# A minibinder for a Bursaphelenchus MD-2-related protein

The target was the MD-2-related lipid-recognition domain-containing protein from Bursaphelenchus.

Target sequence: MKLFLLCFLATVSAFPQNVIDDVHVLEDCAFPNNTDTKFHTYNCDDNVQIQVIDAVVLNRDTQQEIYPVDVKVPLLIKLRSKNNGDPITSNKVDVELAEFSKSWVTRKCQWNSVPTFGLLKNIDGCEFAKNCPLQSGDLDLLLPLDLSKYSKILKFLTGNKAYQLKIVMKDDKNENRPISCVMAQLKFSS

Starting binder: MSEDEKKAMLAILIIALIAAALLAGGGKSDKDDDNGNDNVVVVDINDEYVEEILDEYLEKLDS

The two are predicted to dock like this:
């Protein structure tokens, strides 16, 4: 970030503030990568055949971009991507989940893994998302989401933390060769 | 772990499963017509698959 854009301070003189204990009392970390205001996605492997161009979350009824992500309204998620290789006839998906929070070990705000007990490894993509085959060329994907059936559970989702999803797709017909790696970092509406 | 924490973790897991479906992409599309939206694919998530994972996750949280 440019020094001029450091609306933070004219100088960096705030370091001996003894704010560590105060930050712990507040329990909140600053949002990384501007995730307080935008849905942040990027490709985590430049050497795989499927690359994400962009991703946006829309309110399905208004067709307007919505952020932070509000799971209480009907959503439409648009993912623009490209398969630069041959069609993929079968795939497995791994998902890793993290939260941006204060570590009790390091006492720093960092990405900390959320346990998934291995249940998000080797998800059968053809069966899970009925996605096979993944064609060559443009893969422009629309996911209409109505999460109302989970509303009693999703109300526990708070907007005080950024979350990170690392999503890796593998070609299970070719020795689990990685074919996509996407990082998504986001904030939920409370 | 408290009941509220279990529900928050389950909520995050639901979101993670949905995100996996976004990458997987699939479903039926009308790509050969002259309607101008040929390369758009609507993702269709397998609800039974989701529910099975969620049930198993909840069991592991209760252990």
């Amino acid at each position: 970030m440019k020094l001029f854009l450091l609306c933070f301070l004219a100088t960096v003189s705030a370091f001996p503030q003894n704010v560590i204990d105060d930050v712990h009392v507040l329990e909140d970390c600053a949002f990384p990568n501007n995730t307080d205001t935008k849905f942040h996605t990027y490709n985590c492997d430049d050497n795989v055949q499927i690359q994400v161009i962009d991703a946006v979350v829309l309110n399905r009824d208004t067709q307007q971009e919505i952020y932070p992500v509000d799971v209480k309204v009907p959503l439409l998620i648009k993912l623009r991507s490209k398969n630069n290789g041959d069609p993929i006839t079968s795939n497995k998906v791994d998902v890793e989940l993290a939260e941006f929070s204060k570590s009790w070990v390091t006492r720093k705000c960092q990405w900390n893994s959320v346990p998934t007990f291995g249940l998000l490894k080797n998800i059968d993509g053809c069966e899970f998302a009925k996605n096979c085959p993944l064609q060559s060329g443009d893969l422009d994907l629309l996911l209409p989401l109505d999460l109302s059936k989970y509303s009693k559970i999703l109300k526990f989702l708070t907007g005080n933390k950024a979350y990170q999803l690392k999503i890796v797709m593998k070609d299970d017909k070719n020795e689990n060769r990685p074919i996509s790696c996407v990082m998504a970092q986001l904030k939920f509406s409370s | 772990m408290s009941e509220d924490e279990k529900k928050a973790m389950l909520a995050i897991l639901i979101i993670a499963l949905i995100a996996a479906a976004l990458l997987a992409g699939g479903g039926k599309s009308d790509k050969d017509d002259d309607n101008g939206n040929d390369n758009v694919v609507v993702v269709d998530i397998n609800d039974e698959y989701v529910e099975e994972i969620l049930d198993e996750y909840l069991e592991k949280l209760d252990s």

All structures and binding changes here came from a model's assessment of each variant's interface, not from measurement.

## The binder's strand and first helix

The binder mutation V41A left predicted binding about the same, so the starting design remained the baseline. Alanine lost valine's contact with target L141 but kept the backbone hydrogen bonds to target D140 and L142. This strand position probably contributed mainly through its backbone.

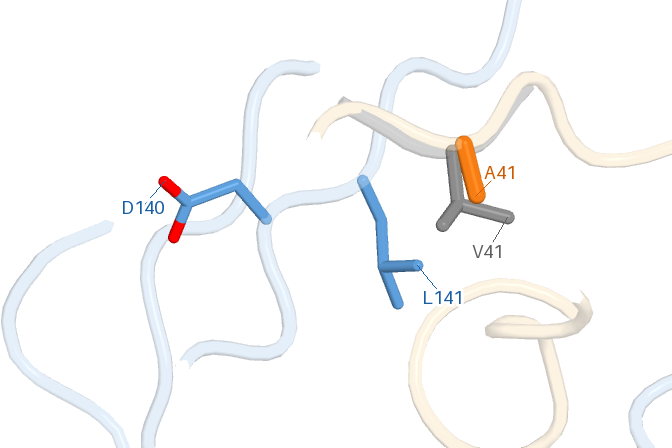
V41A near target D140 and L141, with the old side chain in gray, the new one in orange and target residues in blue. Each close-up shows one of several predicted models, with close polar atoms joined by dashes; the description keeps to bonds found in a majority of the models.

A24N outperformed the baseline in silico and was carried forward. In the loop after the binder's first helix, alanine had offered a backbone hydrogen bond to target N131. Asparagine instead hydrogen-bonded to target N91 and rested against G125 and A129, suggesting that a small amide suited this partly polar spot. Binder I14 and I15 also gained contact with target L154, and binder A19 with target I167.

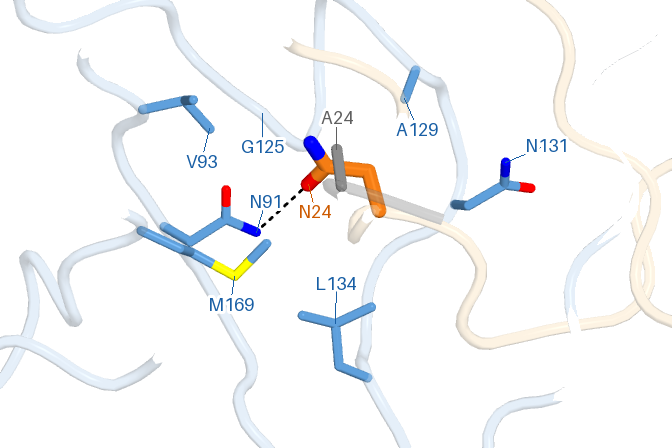
A24N among target N91, G125, A129 and N131.

L22I, in the same loop, was predicted to diminish binding and was dropped. Leucine had contacted target I77 and I167, whereas isoleucine met I77, L79 and L143. Binder residues A19, A20 and A21 each lost hydrophobic contact, so branching nearer the backbone may have unseated the end of the helix.

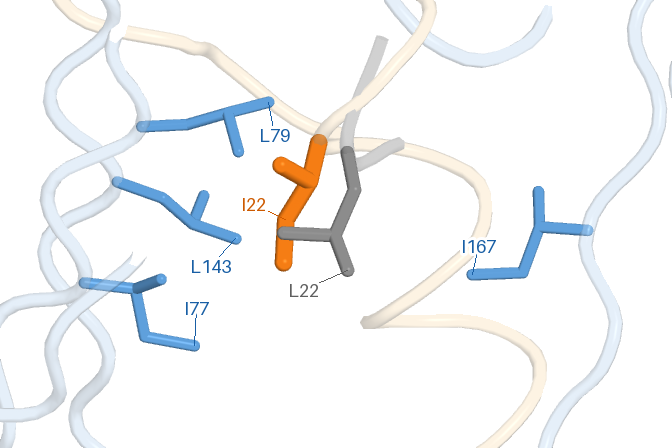
L22I with target I77, L79, L143 and I167.

With A21Y, the variant underperformed badly in silico and was discarded. Alanine, at the end of the binder's first helix, had fitted against target F128 and L143, but tyrosine retained only F128. Binder A20 and L22 also lost contacts. The ring was probably too large for this space, and new hydrogen bonds elsewhere did not compensate.

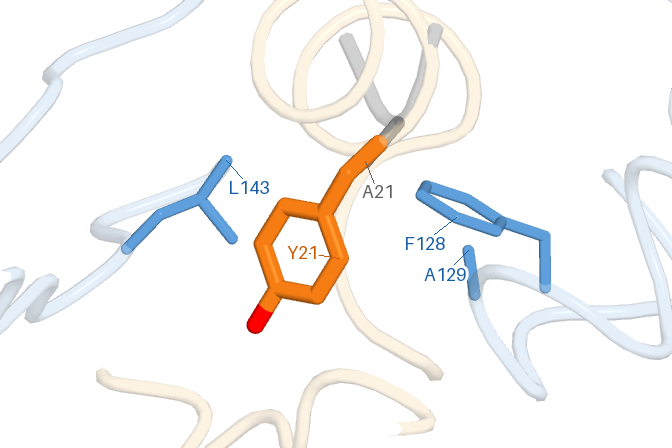
A21Y beside target F128, A129 and L143.

A11W, further back along that helix, was predicted to diminish binding sharply and was not kept. Tryptophan preserved alanine's contacts with target L154 and L157 and reached V71 and F188, but gave up I153. Meanwhile, binder I14 and I15 lost target L154, suggesting that the bulky ring wedged the helix away from the surface.

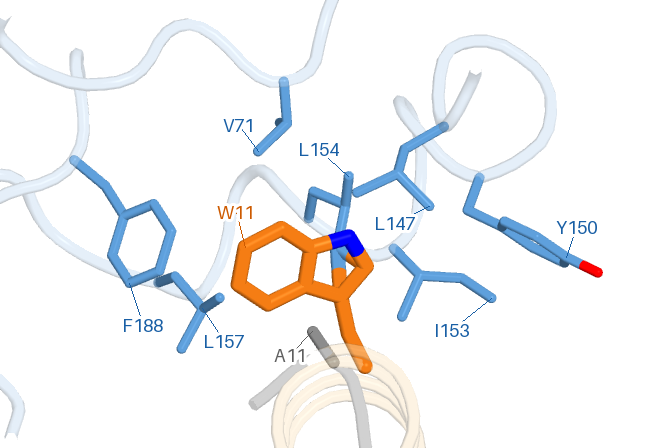
A11W among target V71, I153, L154, L157 and F188.

## The second helix and the loops before it

The pair S29T and E56Y heavily underperformed the baseline in silico and was rejected. Binder loop position 29 had no consistent target partner with either residue, and position 56, in the second helix, contacted target L119 both before and after. Binder A21, L22 and Y49 lost contacts, but the local changes did not explain why, and neither mutation could be blamed alone.

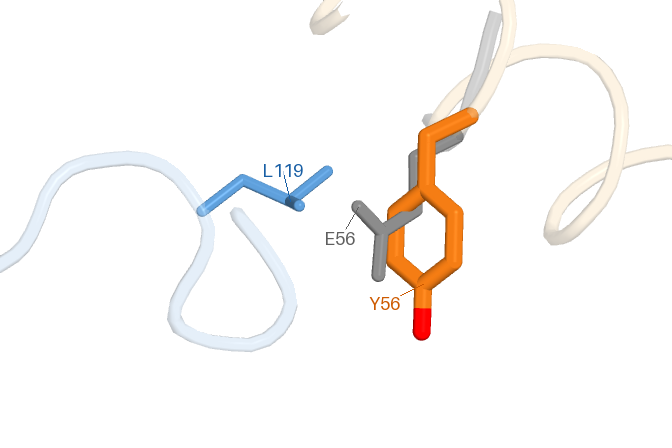
E56Y next to target L119.

Predicted binding hardly moved with D44M, and the baseline stood. In the loop following the binder's strand, both aspartate and methionine only grazed target F128, A129 and K130. Trading a charge for a hydrophobic chain apparently mattered little at so loose a contact.

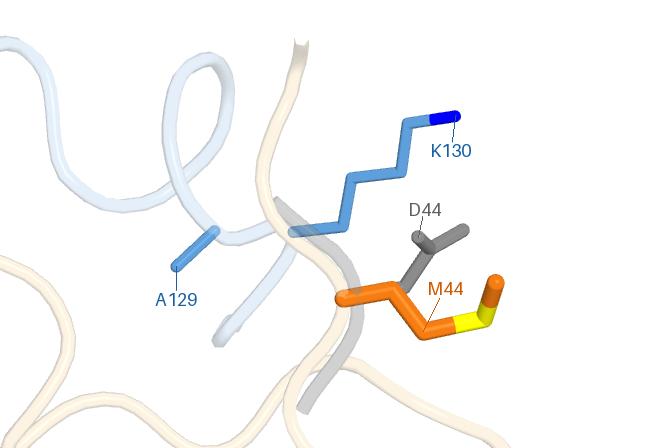
D44M near target A129 and K130.

For N46S, in that same loop, the model predicted greatly diminished binding, so asparagine stayed. It had hydrogen-bonded to the backbone of target E127 and lain against F128 and K130. Serine kept only the backbone-to-backbone bond with F128, and binder A19, A20 and A21 lost contacts too. The longer amide probably anchored this loop and helped seat the first helix.

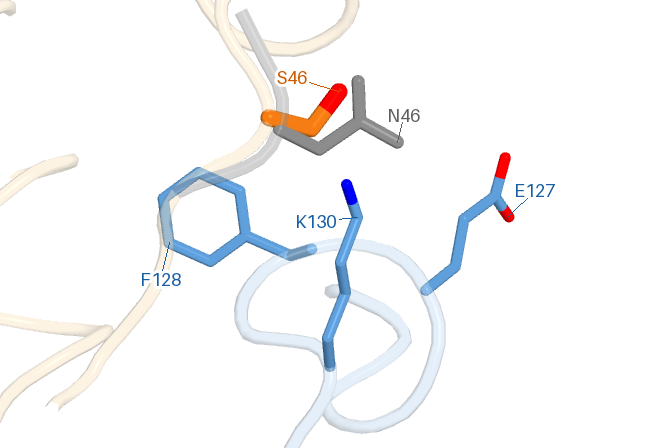
N46S with target E127, F128 and K130.

## The faces of the two helices

Together, I12L and D44E were predicted to boost binding, and this variant became the baseline. In the binder's first helix, leucine kept isoleucine's contacts with target L157 and Y163 but lost L97. Glutamate at 44 remained as peripheral as aspartate. Binder G27 gained backbone hydrogen bonds to target N131 and P133, which may have helped, although this variant could not separate the two mutations.

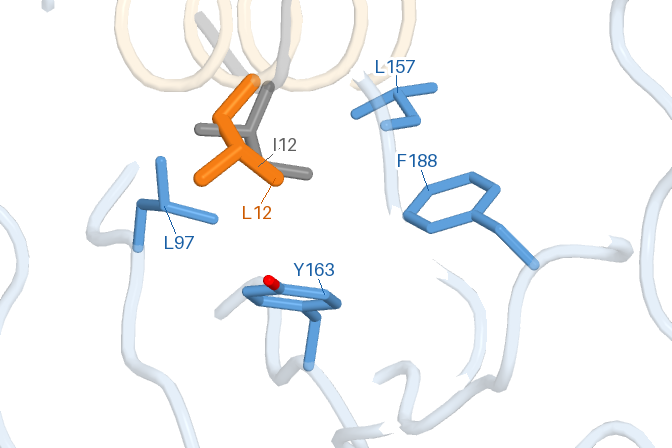
I12L among target L97, L157, Y163 and F188.

V50F outperformed that baseline in silico and replaced it. From the binder's second helix, valine had reached only target F128, while phenylalanine spanned F128 and Y150. A ring bridging these aromatic residues plausibly filled space that valine had left open. Binder G26 also gained backbone hydrogen bonding to target N131, though a salt bridge from binder D47 to target K149 disappeared.

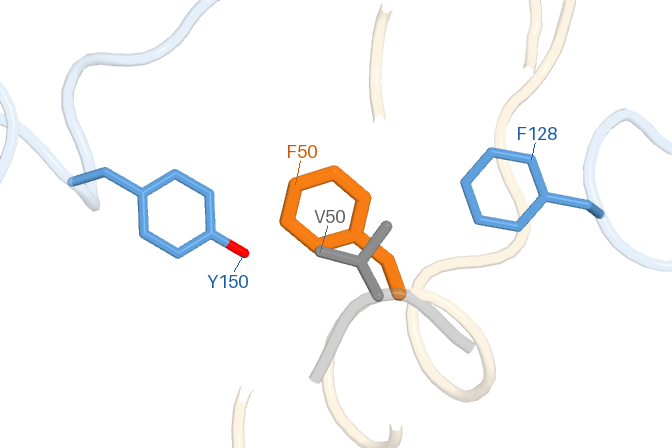
V50F with target F128 and Y150.

Combining K7R and K60R made no appreciable difference in silico, and neither was retained. Arginine at 7, in the binder's first helix, leaned on target F156 as lysine had. At 60, in the second helix, it kept target F117 but lost L119. Both residue types offer a long aliphatic stem, which may be what these hydrophobic partners needed.

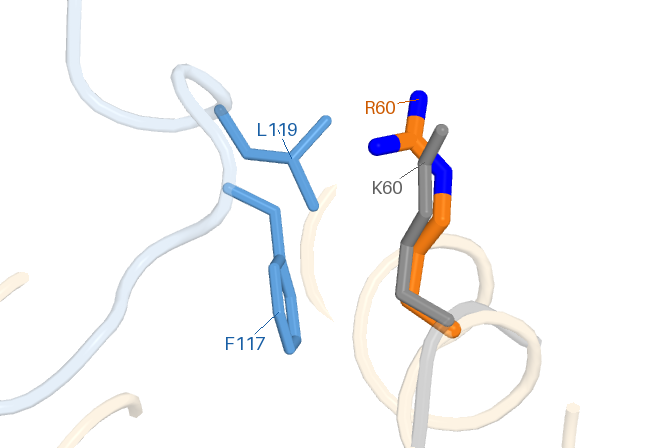
K60R beside target F117 and L119.

A steep drop in predicted binding followed A16V with E51N, and both were set aside. In the binder's first helix, valine pressed against target V95, L97, L120 and L165, which alanine had only brushed. In the second, asparagine lost glutamate's salt bridge to target K149 and its hydrogen bond to Y150. Binder N24 also lost its bond to target N91. Crowding at 16, lost polar bonds at 51, or both could have been responsible.

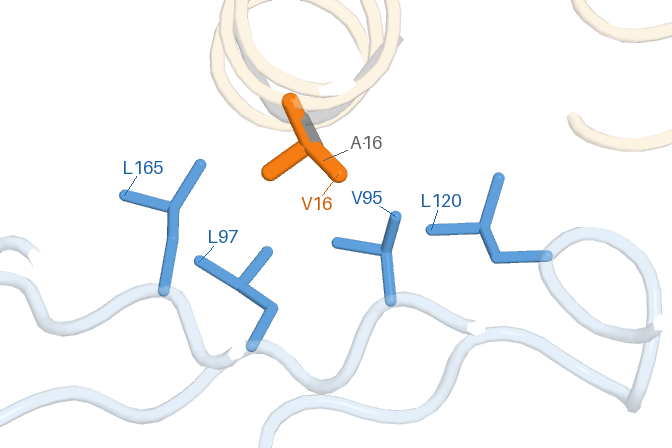
A16V among target V95, L97, L120 and L165.

## The connecting loops and adjacent helix turns

I45P underperformed in silico and was not adopted. Isoleucine, in the loop leading to the binder's second helix, had contacted target F128 and L143, but proline held only L143. Binder L12, L22 and I53 lost contacts as well. Proline's shorter reach and constrained backbone may both have spoiled the fit.

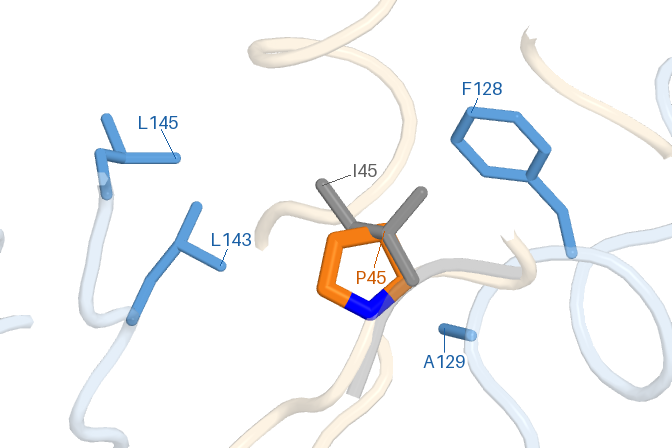
I45P near target F128, A129, L143 and L145.

The reversion E44D performed on a par with the baseline in silico, so glutamate remained. Aspartate formed a salt bridge with target K130, which glutamate had merely skimmed, yet brought no clear predicted benefit. This suggested that I12L had supplied the earlier paired gain, although the comparison now included V50F.

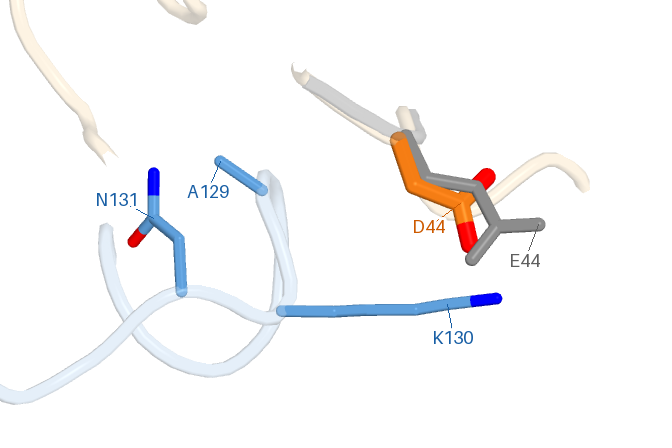
E44D near target A129, K130 and N131.

D34F had essentially no effect on predicted binding and was left out. Neither side chain engaged the target consistently from this part of the binder's long loop, so the added ring apparently had no surface to settle on.

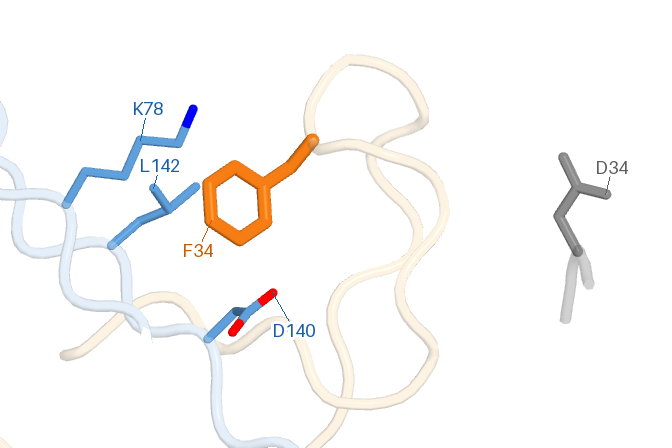
D34F with target K78, D140 and L142, the old binder overlaid on the new pose.

With D47F, the variant roughly matched the baseline in silico and did not replace it. Aspartate, at the start of the binder's second helix, had no lasting target contact in this baseline, and phenylalanine only brushed target Y150. Binder E51 and L54 lost their packing against that tyrosine, perhaps offsetting any benefit.

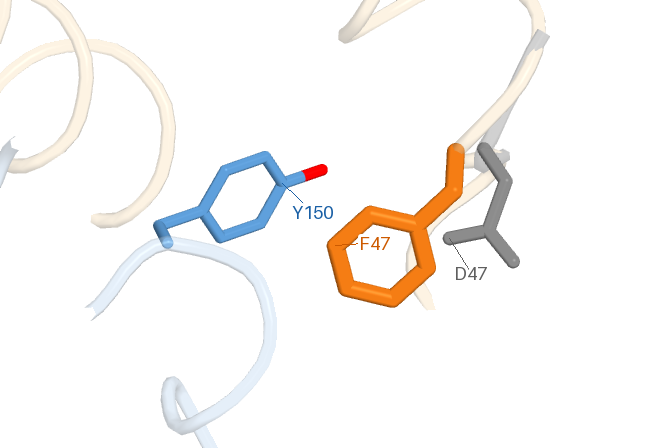
D47F near target Y150.

I18V, in the binder's first helix, neither boosted nor diminished predicted binding noticeably, and isoleucine was kept. The shorter valine retained target L145 but lost L147, while binder N24 switched its hydrogen bond from target N91 to N131. A slightly smaller hydrophobic residue seemed tolerable here.

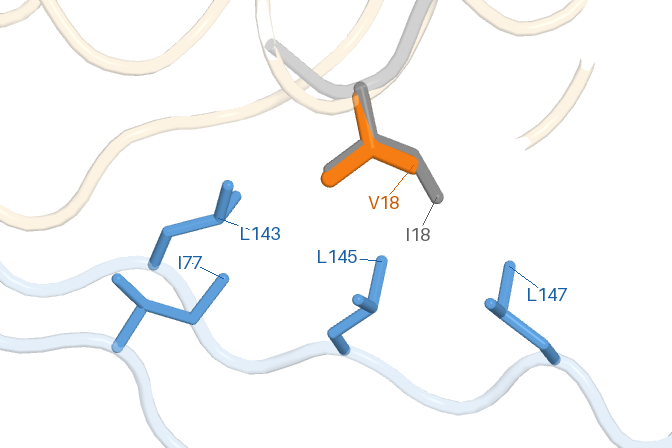
I18V among target I77, L143, L145 and L147.

## The whole interface

The best design carried I12L, A24N, D44E and V50F. It far outperformed the starting binder in silico, and its interface was predicted with confidence.

Final binder: MSEDEKKAMLALLIIALIAAALLNGGGKSDKDDDNGNDNVVVVEINDEYFEEILDEYLEKLDS

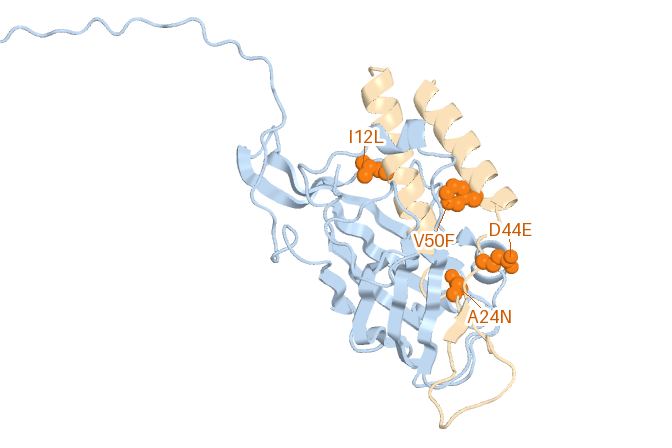
The final complex, with the target in pale blue, the binder in pale orange and side chains that differ from the start as orange spheres.

The predictions favored a hydrophobic first helix closely fitted to the target, with alanine at binder positions 11 and 21, leucine at 22 just beyond it, and probably leucine at 12. Target F128 was a hub, contacted by that helix and by binder I45, N46, Y49 and F50. There the model preferred isoleucine at 45 and an aromatic ring at 50 that also reached target Y150.

Among polar contacts, the predictions favored asparagine at binder positions 24 and 46, bonding to target N91 and the E127 backbone respectively. The binder's strand paired with target D140 and L142 through its backbone and tolerated alanine at 41. Binder positions 18, 34, 44 and 47 also accepted the substitutions tried, as did 7 and 60 together.

The changes to avoid, by these predictions, were large rings at 11 or 21, isoleucine at 22, proline at 45 and serine at 46. A16V with E51N and S29T with E56Y were also disfavored, though only tested as pairs. Added bulk was favored where it appeared to bridge open space, and disfavored where it cost neighboring residues their fit.